The target is an ankyrin repeat domain-containing protein from *Endozoicomonas acroporae*.

Target sequence: SLAKKKEKDKSVRTALTAAVNATAFAVHTGATQSLQSIDPSLAKEKDNDGQTALHTAALSGQTEAIRTLLTIDPSLAKEKDNNGRTALQIASFKGHTEAIQALL

Starting binder, the first parent sequence: SSMTPEELWEKIKEEAKDHPKFLKLLEELMDELEKILDGEVTEEKIDKFVKNAEKKIKKEIKEKPSPELPGIYALFAILTFMMVREKL

The two are predicted to dock like this:
Amino acid sequence: SLAKKKEKDKSVRTALTAAVNATAFAVHTGATQSLQSIDPSLAKEKDNDGQTALHTAALSGQTEAIRTLLTIDPSLAKEKDNNGRTALQIASFKGHTEAIQALL
Amino acid sequence: SSMTPEELWEKIKEEAKDHPKFLKLLEELMDELEKILDGEVTEEKIDKFVKNAEKKIKKEIKEKPSPELPGIYALFAILTFMMVREKL
């Protein structure tokens, strides 16, 4: 049903947000050696809406997570979700001024 | 190229092999996640799982700090995302 599909989409987005937060935590605590073992393609993993961790951070206005992800993989900035939107377009639509600056 | 959830879990276990208490915590959390995914998955259950996992993992990192543990936590959180996405 539509309600179950929305519940599943929310579940995937919650797990993606947790992954973004854990990655930001690792960067902020100086775990640079551990980050070298992370396959960059993991940052490009997409949820059911085609959104990467960068899209999710942009949607929520998580500016430091945005900076962290772009340091790891700048090409995330050009990834498009299933609506054809980049993270910058999402942050702009939401009016997250600091997040917009981090994506420029 | 992308890594499967199974491959990532094996990588996490190898990265954590010198930290047996930390690895045991991750194995317990993996068992909990698998039980959630075998039943009706709700956002509430996933949210409670990731918040509980974060709390337990950060407590263990604080009690026995090692430079690689925060990165292993990040990999585990990415694995959780991949498993939830694949199941749904």
């Amino acid at each position: 049903s539509l309600a179950k599909k929305k519940e599943k989409d929310k579940s995937v987005r919650t797990a993606l947000t947790a992954a973004v937060n854990a990655t930001a935590f690792a960067v902020h605590t100086g775990a640079t050696q551990s980050l070298q073992s992370i396959d960059p393609s993991l940052a490009k993993e997409k949820d059911n809406d085609g959104q990467t961790a960068l899209h999710t951070a942009a949607l929520s206005g998580q500016t430091e997570a945005i900076r962290t992800l772009l340091t790891i993989d700048p090409s995330l900035a050009k990834e498009k979700d299933n609506n054809g939107r980049t993270a910058l377009q999402i942050a702009s639509f939401k009016g997250h001024t600091e997040a917009i600056q981090a994506l420029l | 190229s992308s890594m499967t959830p199974e491959e990532l879990w094996e990588k996490i276990k190898e990265e954590a092999k010198d930290h047996p208490k930390f690895l045991k915590l991750l194995e317990e959390l993996m068992d909990e996640l698998e039980k959630i995914l075998d039943g009706e998955v709700t956002e509430e259950k996933i949210d409670k799982f990731v918040k509980n996992a974060e709390k337990k993992i950060k407590k263990e990192i604080k009690e026995k700090p090692s430079p690689e543990l925060p990165g292993i936590y990040a990999l585990f959180a990415i694995l959780t995302f991949m498993m939830v996405r694949e199941k749904l």

The structures and verdicts below are all a prediction model's view of the interface; none was measured in a lab.

## Step 1: K11R, R85F

The swaps are K11R in helix 1 and R85F in helix 4 of the binder. Together they are predicted to be strongly deleterious, and neither is kept. In the parent sequence, K11 packs against the target's S37 and its side chain H-bonds to that residue's backbone. R85 packs on target V12 and E45, forms a salt bridge with E45 and H-bonds to the backbone of K46. The variant has no reliably predicted pose. A likely reason is charge: phenylalanine cannot pair with E45.

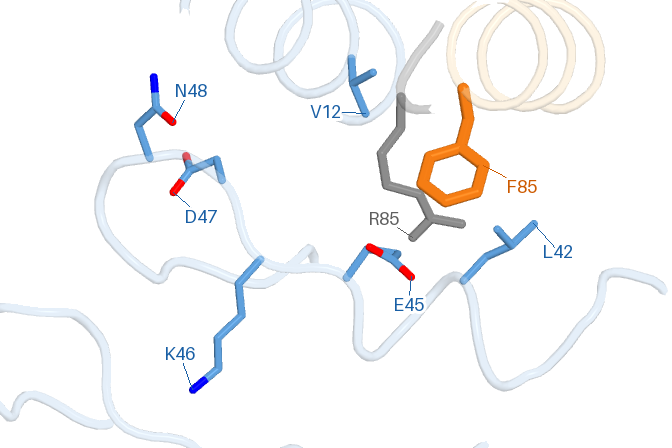
Close-up of R85F near target residues V12, E45 and K46, with the old side chain in gray, the new one in orange and the target in blue. The close-ups each come from a single predicted structure, whose polar contacts are dashed; some don't hold up in repeat predictions, and the text doesn't count them.

## Step 2: S2D, P70R, Y73H

This step changes S2 in the N-terminal loop to D, and two helix 4 residues, P70 to R and Y73 to H. The set is predicted to be strongly deleterious, so the parent sequence is unchanged. S2 only grazes target S41 and E45, but P70 packs on F25, A26 and A31, and Y73 on A22 and F25. The model no longer places the binder with confidence. Perhaps the charge of R70 suits this mostly apolar patch of the target poorly.

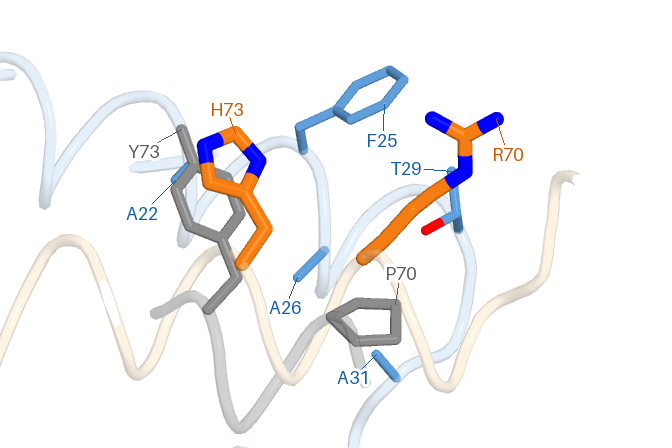
Close-up of P70R and Y73H beside target residues A22, F25, A26 and A31.

## Step 3: V50K, K58R, Y73I, F81L

Four swaps come together: V50K and K58R in helix 3, Y73I and F81L in helix 4. Their combined effect is predicted to be strongly deleterious, and all four are dropped. Before the change, V50 sits on target A18, K58 on F25, Y73 on A22 and F25, and F81 on V12, A15, L16, E45 and D47. None of these contacts can be read with confidence in the variant. One plausible problem is V50K, which points a charge at a small apolar alanine.

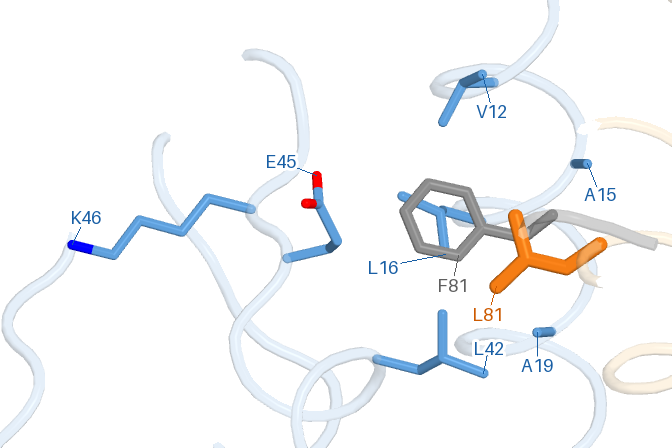
Close-up of F81L among target residues V12, A15, L16 and E45.

## Step 4: V50L, K58I, P70G, A74V

Here helix 3 takes V50L and K58I, while helix 4 takes P70G and A74V. The combination is predicted to be strongly beneficial, and all four swaps carry forward. L50 reaches target T14 and A15 as well as A18, and V74 extends from A22 to T23, L35 and I38. I58 still packs on F25. G70 gives up most of the proline's contact, but neighboring G71 gains a backbone H-bond to S34. Elsewhere, L8 now meets L42 and I61 meets F25, while K11 loses S37 and I46 loses T14. The larger apolar side chains at 50 and 74 probably help by covering more of the target's apolar surface, though no swap is tested alone.

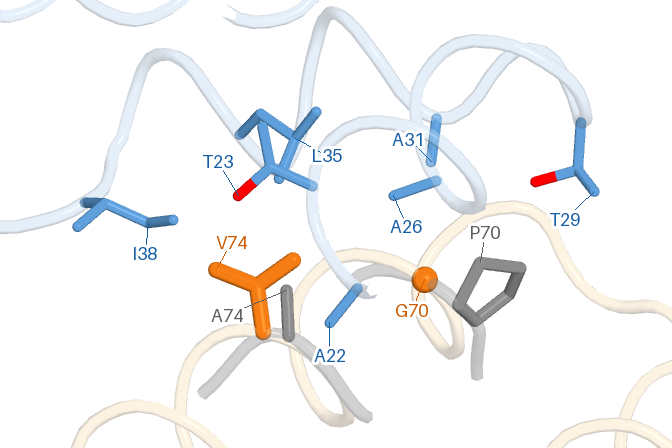
Close-up of A74V and P70G near target residues A22, T23, A31, L35 and I38.

## Step 5: I58K, A77Y, V84L

The swaps are I58K in helix 3, and A77Y and V84L in helix 4. As a set they are predicted to be strongly deleterious, and the parent sequence stays as it was. K58 keeps its contact with target F25. Y77 touches A18 and A19, where A77 packed on A19 alone, and L84 keeps S11 but loses V12 and A15. Tyrosine is far bulkier than alanine, so crowding at 77 may have pushed neighboring contacts away.

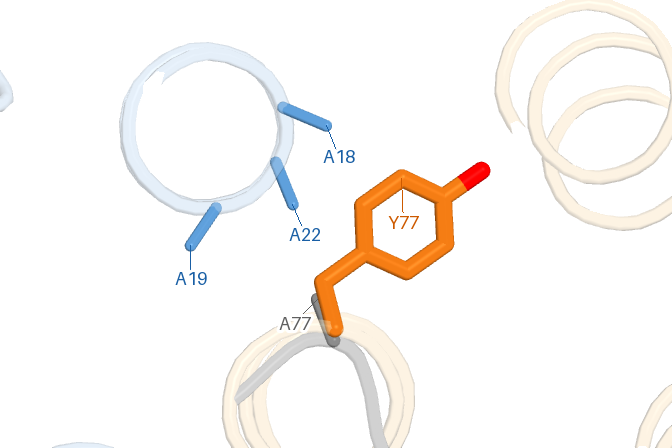
Close-up of A77Y against target residues A18, A19 and A22.

## Step 6: L8I, L50I, L88K

L8I lies in helix 1, L50I in helix 3 and L88K in the C-terminal loop. This trio is predicted to be neutral, and it is not carried forward. I8 still packs on target L42, and I50 still covers T14, A15 and A18, as expected for apolar side chains of equal size. K88 comes only loosely near K4 and K8, which carry the same charge. M3 gains D39 and L42, I46 gains S11, and D47 loses T14, so small gains and losses seem to cancel.

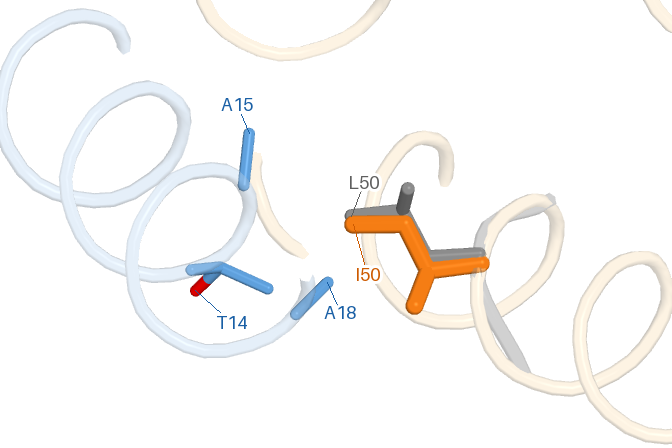
Close-up of L50I with target residues T14, A15 and A18.

## Step 7: E44K, I78V, V84S, R85P

One swap falls in helix 3, E44K, and three in helix 4: I78V, V84S and R85P. The model calls the group strongly deleterious, and none is kept. E44 has only a marginal contact with target E7. The others do more: I78 packs on L42, V84 on S11, V12 and A15, and R85 on V12 and E45, with its salt bridge to E45 and H-bond to the backbone of K46. No dependable pose remains. Proline has no charge to offer E45, which may account for part of the loss.

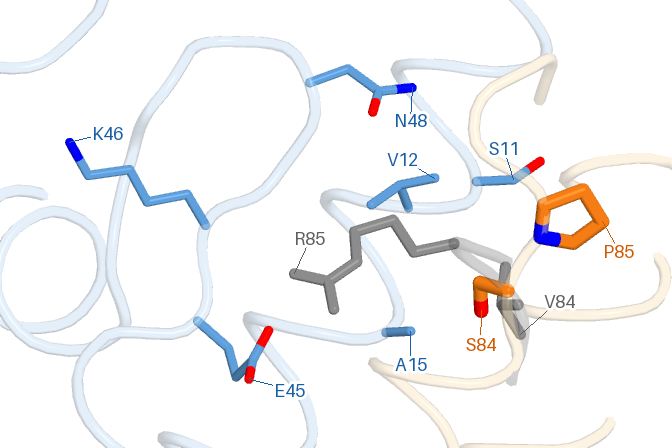
Close-up of R85P and V84S, laid onto the earlier design's pose, near target residues S11, V12, A15 and E45.

## Step 8: V74K, I78K

Both swaps, V74K and I78K, put lysine into helix 4. The pair is predicted to be strongly deleterious, and the parent sequence keeps V74 and I78. V74 packs on target A22, T23, L35 and I38, and I78 on L42. With both replaced, the binder is no longer confidently placed. The simplest reading is polarity: two charged side chains now face a largely apolar surface.

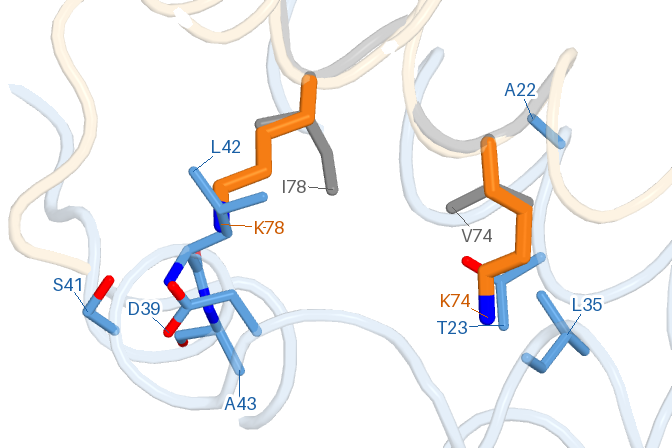
Close-up of V74K and I78K, laid onto the earlier design's pose, near target residues A22, T23, L35 and L42.

## Step 9: K48E, K64G, T80V

K48E sits in helix 3, K64G in the loop before helix 4, and T80V in helix 4. The three are predicted to be beneficial, a plain rather than a large gain, and all are carried forward. None of these positions has a steady contact with the target, before or after. The interface contacts therefore don't explain the gain, and nothing shows which swap matters.

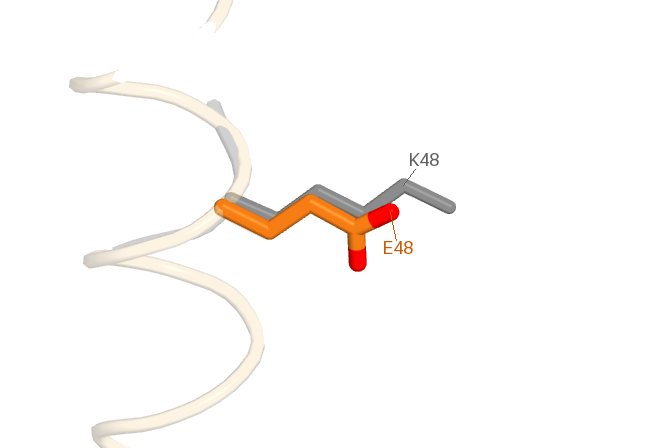
Close-up of K48E, with no target residue close enough to be drawn.

## Step 10: L33F, I58V

L33F is in helix 2, away from the target, and I58V is in helix 3. Together they are predicted to be beneficial, again plainly, and both join the parent sequence. F33 makes no steady target contact, as with L33, and V58 still packs on F25, as I58 did. The visible gains are nearby: K62 now packs on F25, while E68 packs on A31 and its side chain H-bonds to the backbone of Q33. Valine is slightly smaller than isoleucine, which may leave room for these contacts, but L33F could also contribute.

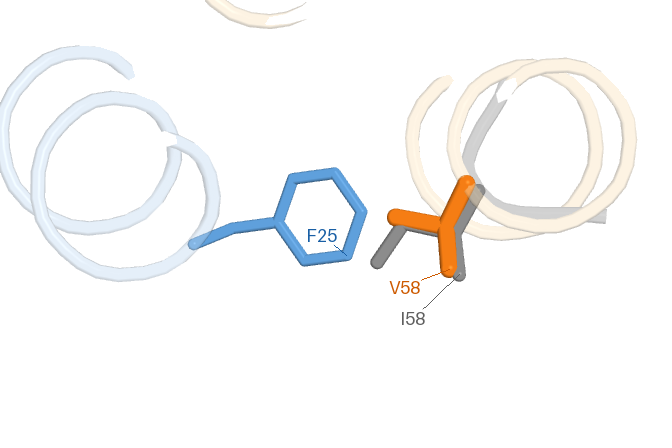
Close-up of I58V against target residue F25.

## Step 11: F81V, R85M

Two helix 4 residues change, F81 to V and R85 to M. The pair is predicted to be strongly deleterious, and neither swap is kept. F81 packs on target V12, A15, L16, E45 and D47. R85 lies against V12 and E45, with a salt bridge to E45 and a side-chain H-bond to the backbone of K46. The variant's pose is too uncertain to read. Valine is much smaller than phenylalanine and methionine has no charge, so both sites probably lose contact.

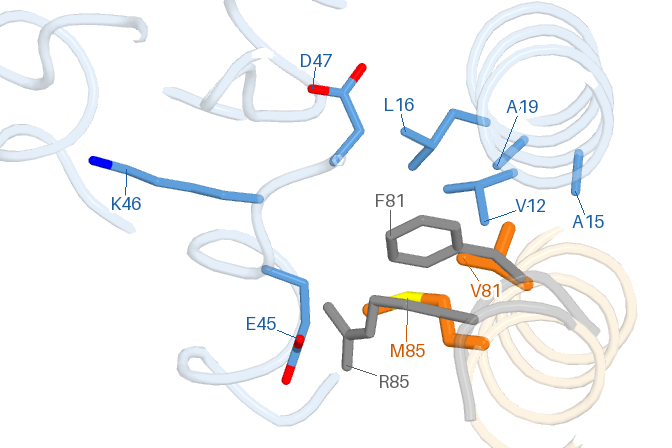
Close-up of F81V and R85M near target residues V12, A15, L16, E45 and K46.

## Step 12: I61A, F81Y

I61A trims a helix 3 side chain, and F81Y adds a hydroxyl to the ring in helix 4. The outcome is predicted to be strongly deleterious, and both are left out. I61 packs on target F25, and F81 on V12, A15, L16, E45 and D47. The new pose is not trustworthy, so the loss cannot be assigned to either. Alanine's small side chain would be expected to cover less of F25.

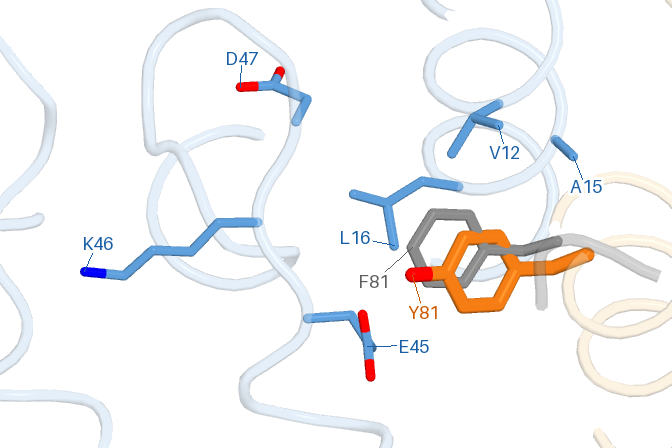
Close-up of F81Y with target residues V12, A15, L16, E45 and D47.

## Step 13: E68K, F81Y

F81Y appears again, this time with E68K near the start of helix 4. This pair, too, is predicted to be strongly deleterious, and the parent sequence does not change. E68 packs on target A31, Q33 and S34. Its side chain H-bonds to the backbones of Q33 and S34 and to the S34 side chain, and its own backbone also H-bonds to S34. None of this survives in a confident pose. Lysine reverses the charge, which probably disturbs that network, though F81Y may share the blame.

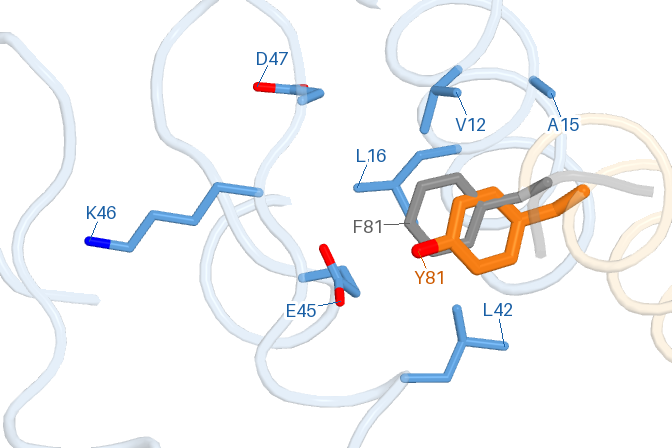
Close-up of F81Y near target residues V12, A15, L16, L42 and E45.

## Step 14: I78L, R85E

The helix 4 swaps are I78L and R85E. They are predicted to be strongly deleterious as a pair, and neither is adopted. L78 leaves target L42 for A19 and I38, although M82 picks up L42. E85 loses the salt bridge and sits close to the target's E45. Two negative charges side by side should repel, the likeliest reason for the drop. K11 regains S37 and G71 gains a backbone H-bond to A31, but E43 loses T14, K62 loses F25 and E68 loses A31.

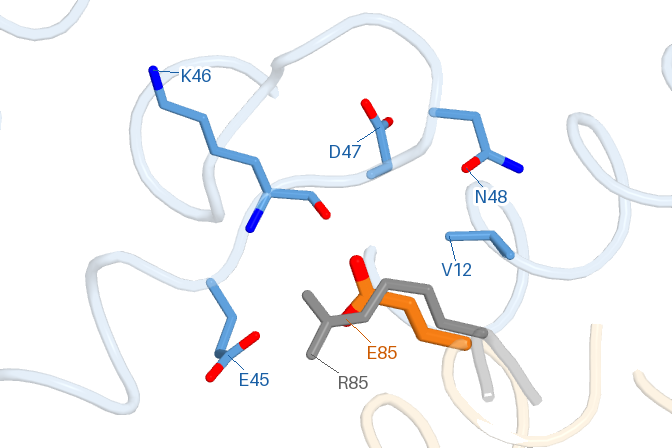
Close-up of R85E facing target residues V12, E45 and K46.

## Step 15: L50V, P67R, G71W

L50V is in helix 3, while P67R and G71W are in the first turns of helix 4. The set is predicted to be strongly deleterious and is not carried forward. V50 keeps target A18 but drops T14 and A15, in line with its smaller size. R67 hardly meets T29, where P67 packed. W71 packs on S34 and L35 but loses glycine's backbone H-bond to S34. E43 also loses T14, and E68 loses A31 and its H-bond to the backbone of Q33.

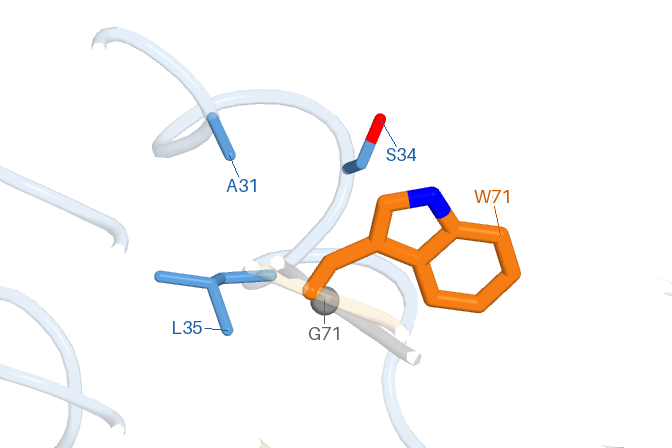
Close-up of G71W beside target residues A31, S34 and L35.

## Step 16: K62R, Y73M, F81L

This step combines K62R in helix 3 with Y73M and F81L in helix 4. The result is predicted to be strongly deleterious, and all three are set aside. R62 makes only slight contact with target F25. M73 still packs on A22 and F25, and L81 keeps V12, A15 and L16 but loses E45 and D47. Leucine is smaller than phenylalanine and has no ring, which may explain its shorter reach. Contacts at E43 and E68 weaken as well.

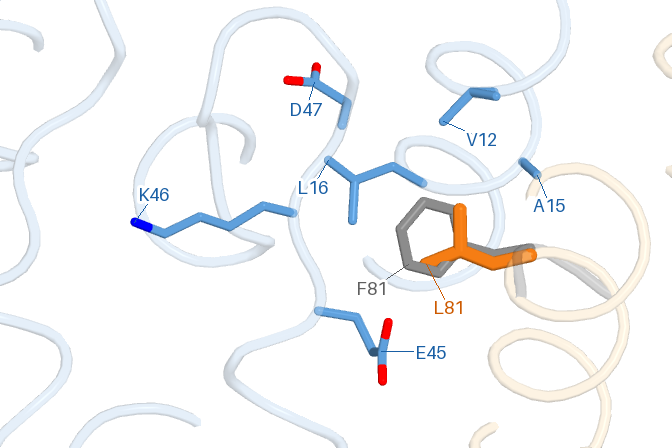
Close-up of F81L near target residues V12, A15, L16, E45 and D47.

## Step 17: E43K, E68R, L88I

Two acids become bases, E43K in helix 3 and E68R in helix 4, and L88I alters the C-terminal loop. Together the swaps are predicted to be strongly deleterious, and the parent sequence retains its originals. K43 keeps its backbone H-bonds to target E7 and S11 but loses the side-chain H-bond to T14, and its positive charge now lies against K10. R68 is left with a weak contact to S34. I88 still packs on K8. Like charges at K10 probably contribute to the loss.

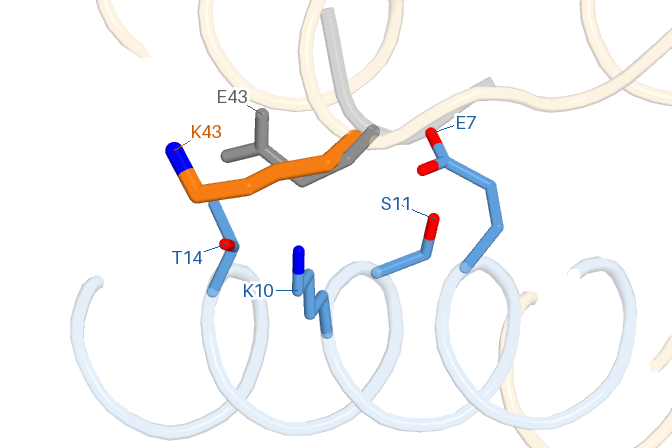
Close-up of E43K with target residues E7, K10, S11 and T14.

## Step 18: E68M, L75F

Both swaps are in helix 4: E68M near its start and L75F further along. They are predicted to be strongly deleterious together, and neither is taken up. F75 keeps target I38 and adds L42, so contact there grows. M68, however, barely reaches S34, and the H-bonds to Q33 and S34 are gone, as is K62's packing on F25. Methionine's side chain cannot H-bond as glutamate's does, which makes E68M the likelier cause, but the pair is not separated.

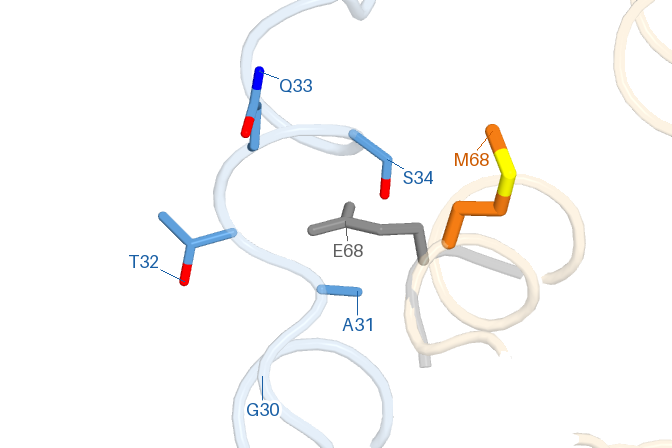
Close-up of E68M near target residues A31, Q33 and S34.

## Step 19: E43D, V58K, R85K

E43D and V58K are in helix 3, and R85K is in helix 4. The three are predicted to be strongly deleterious, and none is kept. Much survives: D43 holds its H-bonds and adds a salt bridge with target K10, K58 touches F25, and K85 keeps the salt bridge with E45 and the H-bond to the backbone of K46. The losses are D43's packing on T14, K85's on E45, and E68's contacts with A31 and Q33. These seem too modest to explain so large a drop.

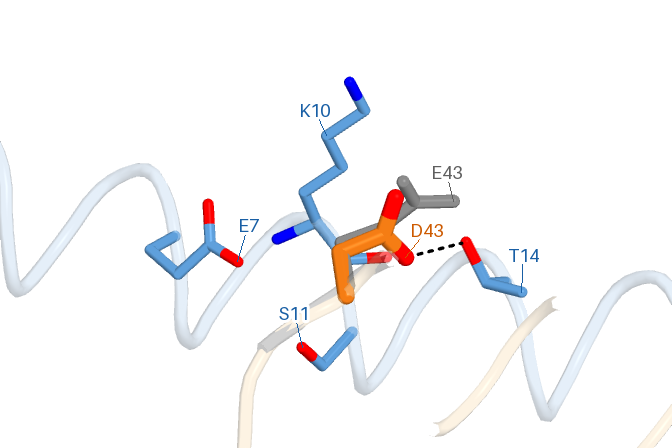
Close-up of E43D against target residues E7, K10, S11 and T14.

## The final sequence

The best design is the parent sequence as it stood after step 10. It carries L33F, K48E, V50L, K58V, K64G, P70G, A74V and T80V, and is predicted to be strongly beneficial compared with the start.

Final binder: SSMTPEELWEKIKEEAKDHPKFLKLLEELMDEFEKILDGEVTEEKIDEFLKNAEKKIVKEIKEGPSPELGGIYVLFAILVFMMVREKL

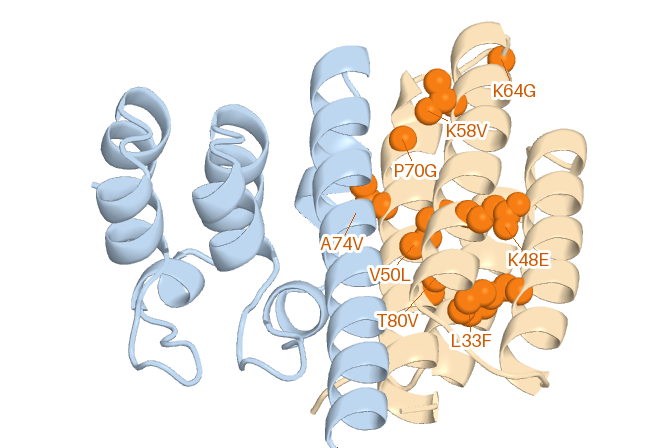
The whole final complex, with the target in pale blue, the binder in pale orange and the side chains that differ from the start as orange spheres.

## What this target wants from a binder

The predictions favor an apolar stripe along helices 3 and 4, with charged or polar contacts around it. Because the swaps always came in groups, each lesson is a tendency, not proof.

At 50, the predictions favor leucine or isoleucine over target T14, A15 and A18; sets with lysine or valine there fare badly. At 74, valine came in with a gain and lysine with a loss. At 81, keep phenylalanine: every set with leucine, valine or tyrosine is strongly disfavored. I78 and V84 also look best left alone, and A77 is probably best kept small. Around target F25, Y73 and I61 are worth keeping, with isoleucine or valine at 58.

The charged positions seem equally demanding. R85 faces target E45, and all five replacements, even lysine, appear in losing sets. E68 suits Q33 and S34, and E43 suits K10, S11 and T14; no replacement tried at either fares well. Glycine is favored at 70 and 71, where arginine and tryptophan respectively came with losses.

Above all, avoid placing charge against the apolar stripe, reversing the charges at 43, 68 or 85, or shrinking F81. Finally, swaps away from the target can matter too: step 9 brought a predicted gain that no contact explains.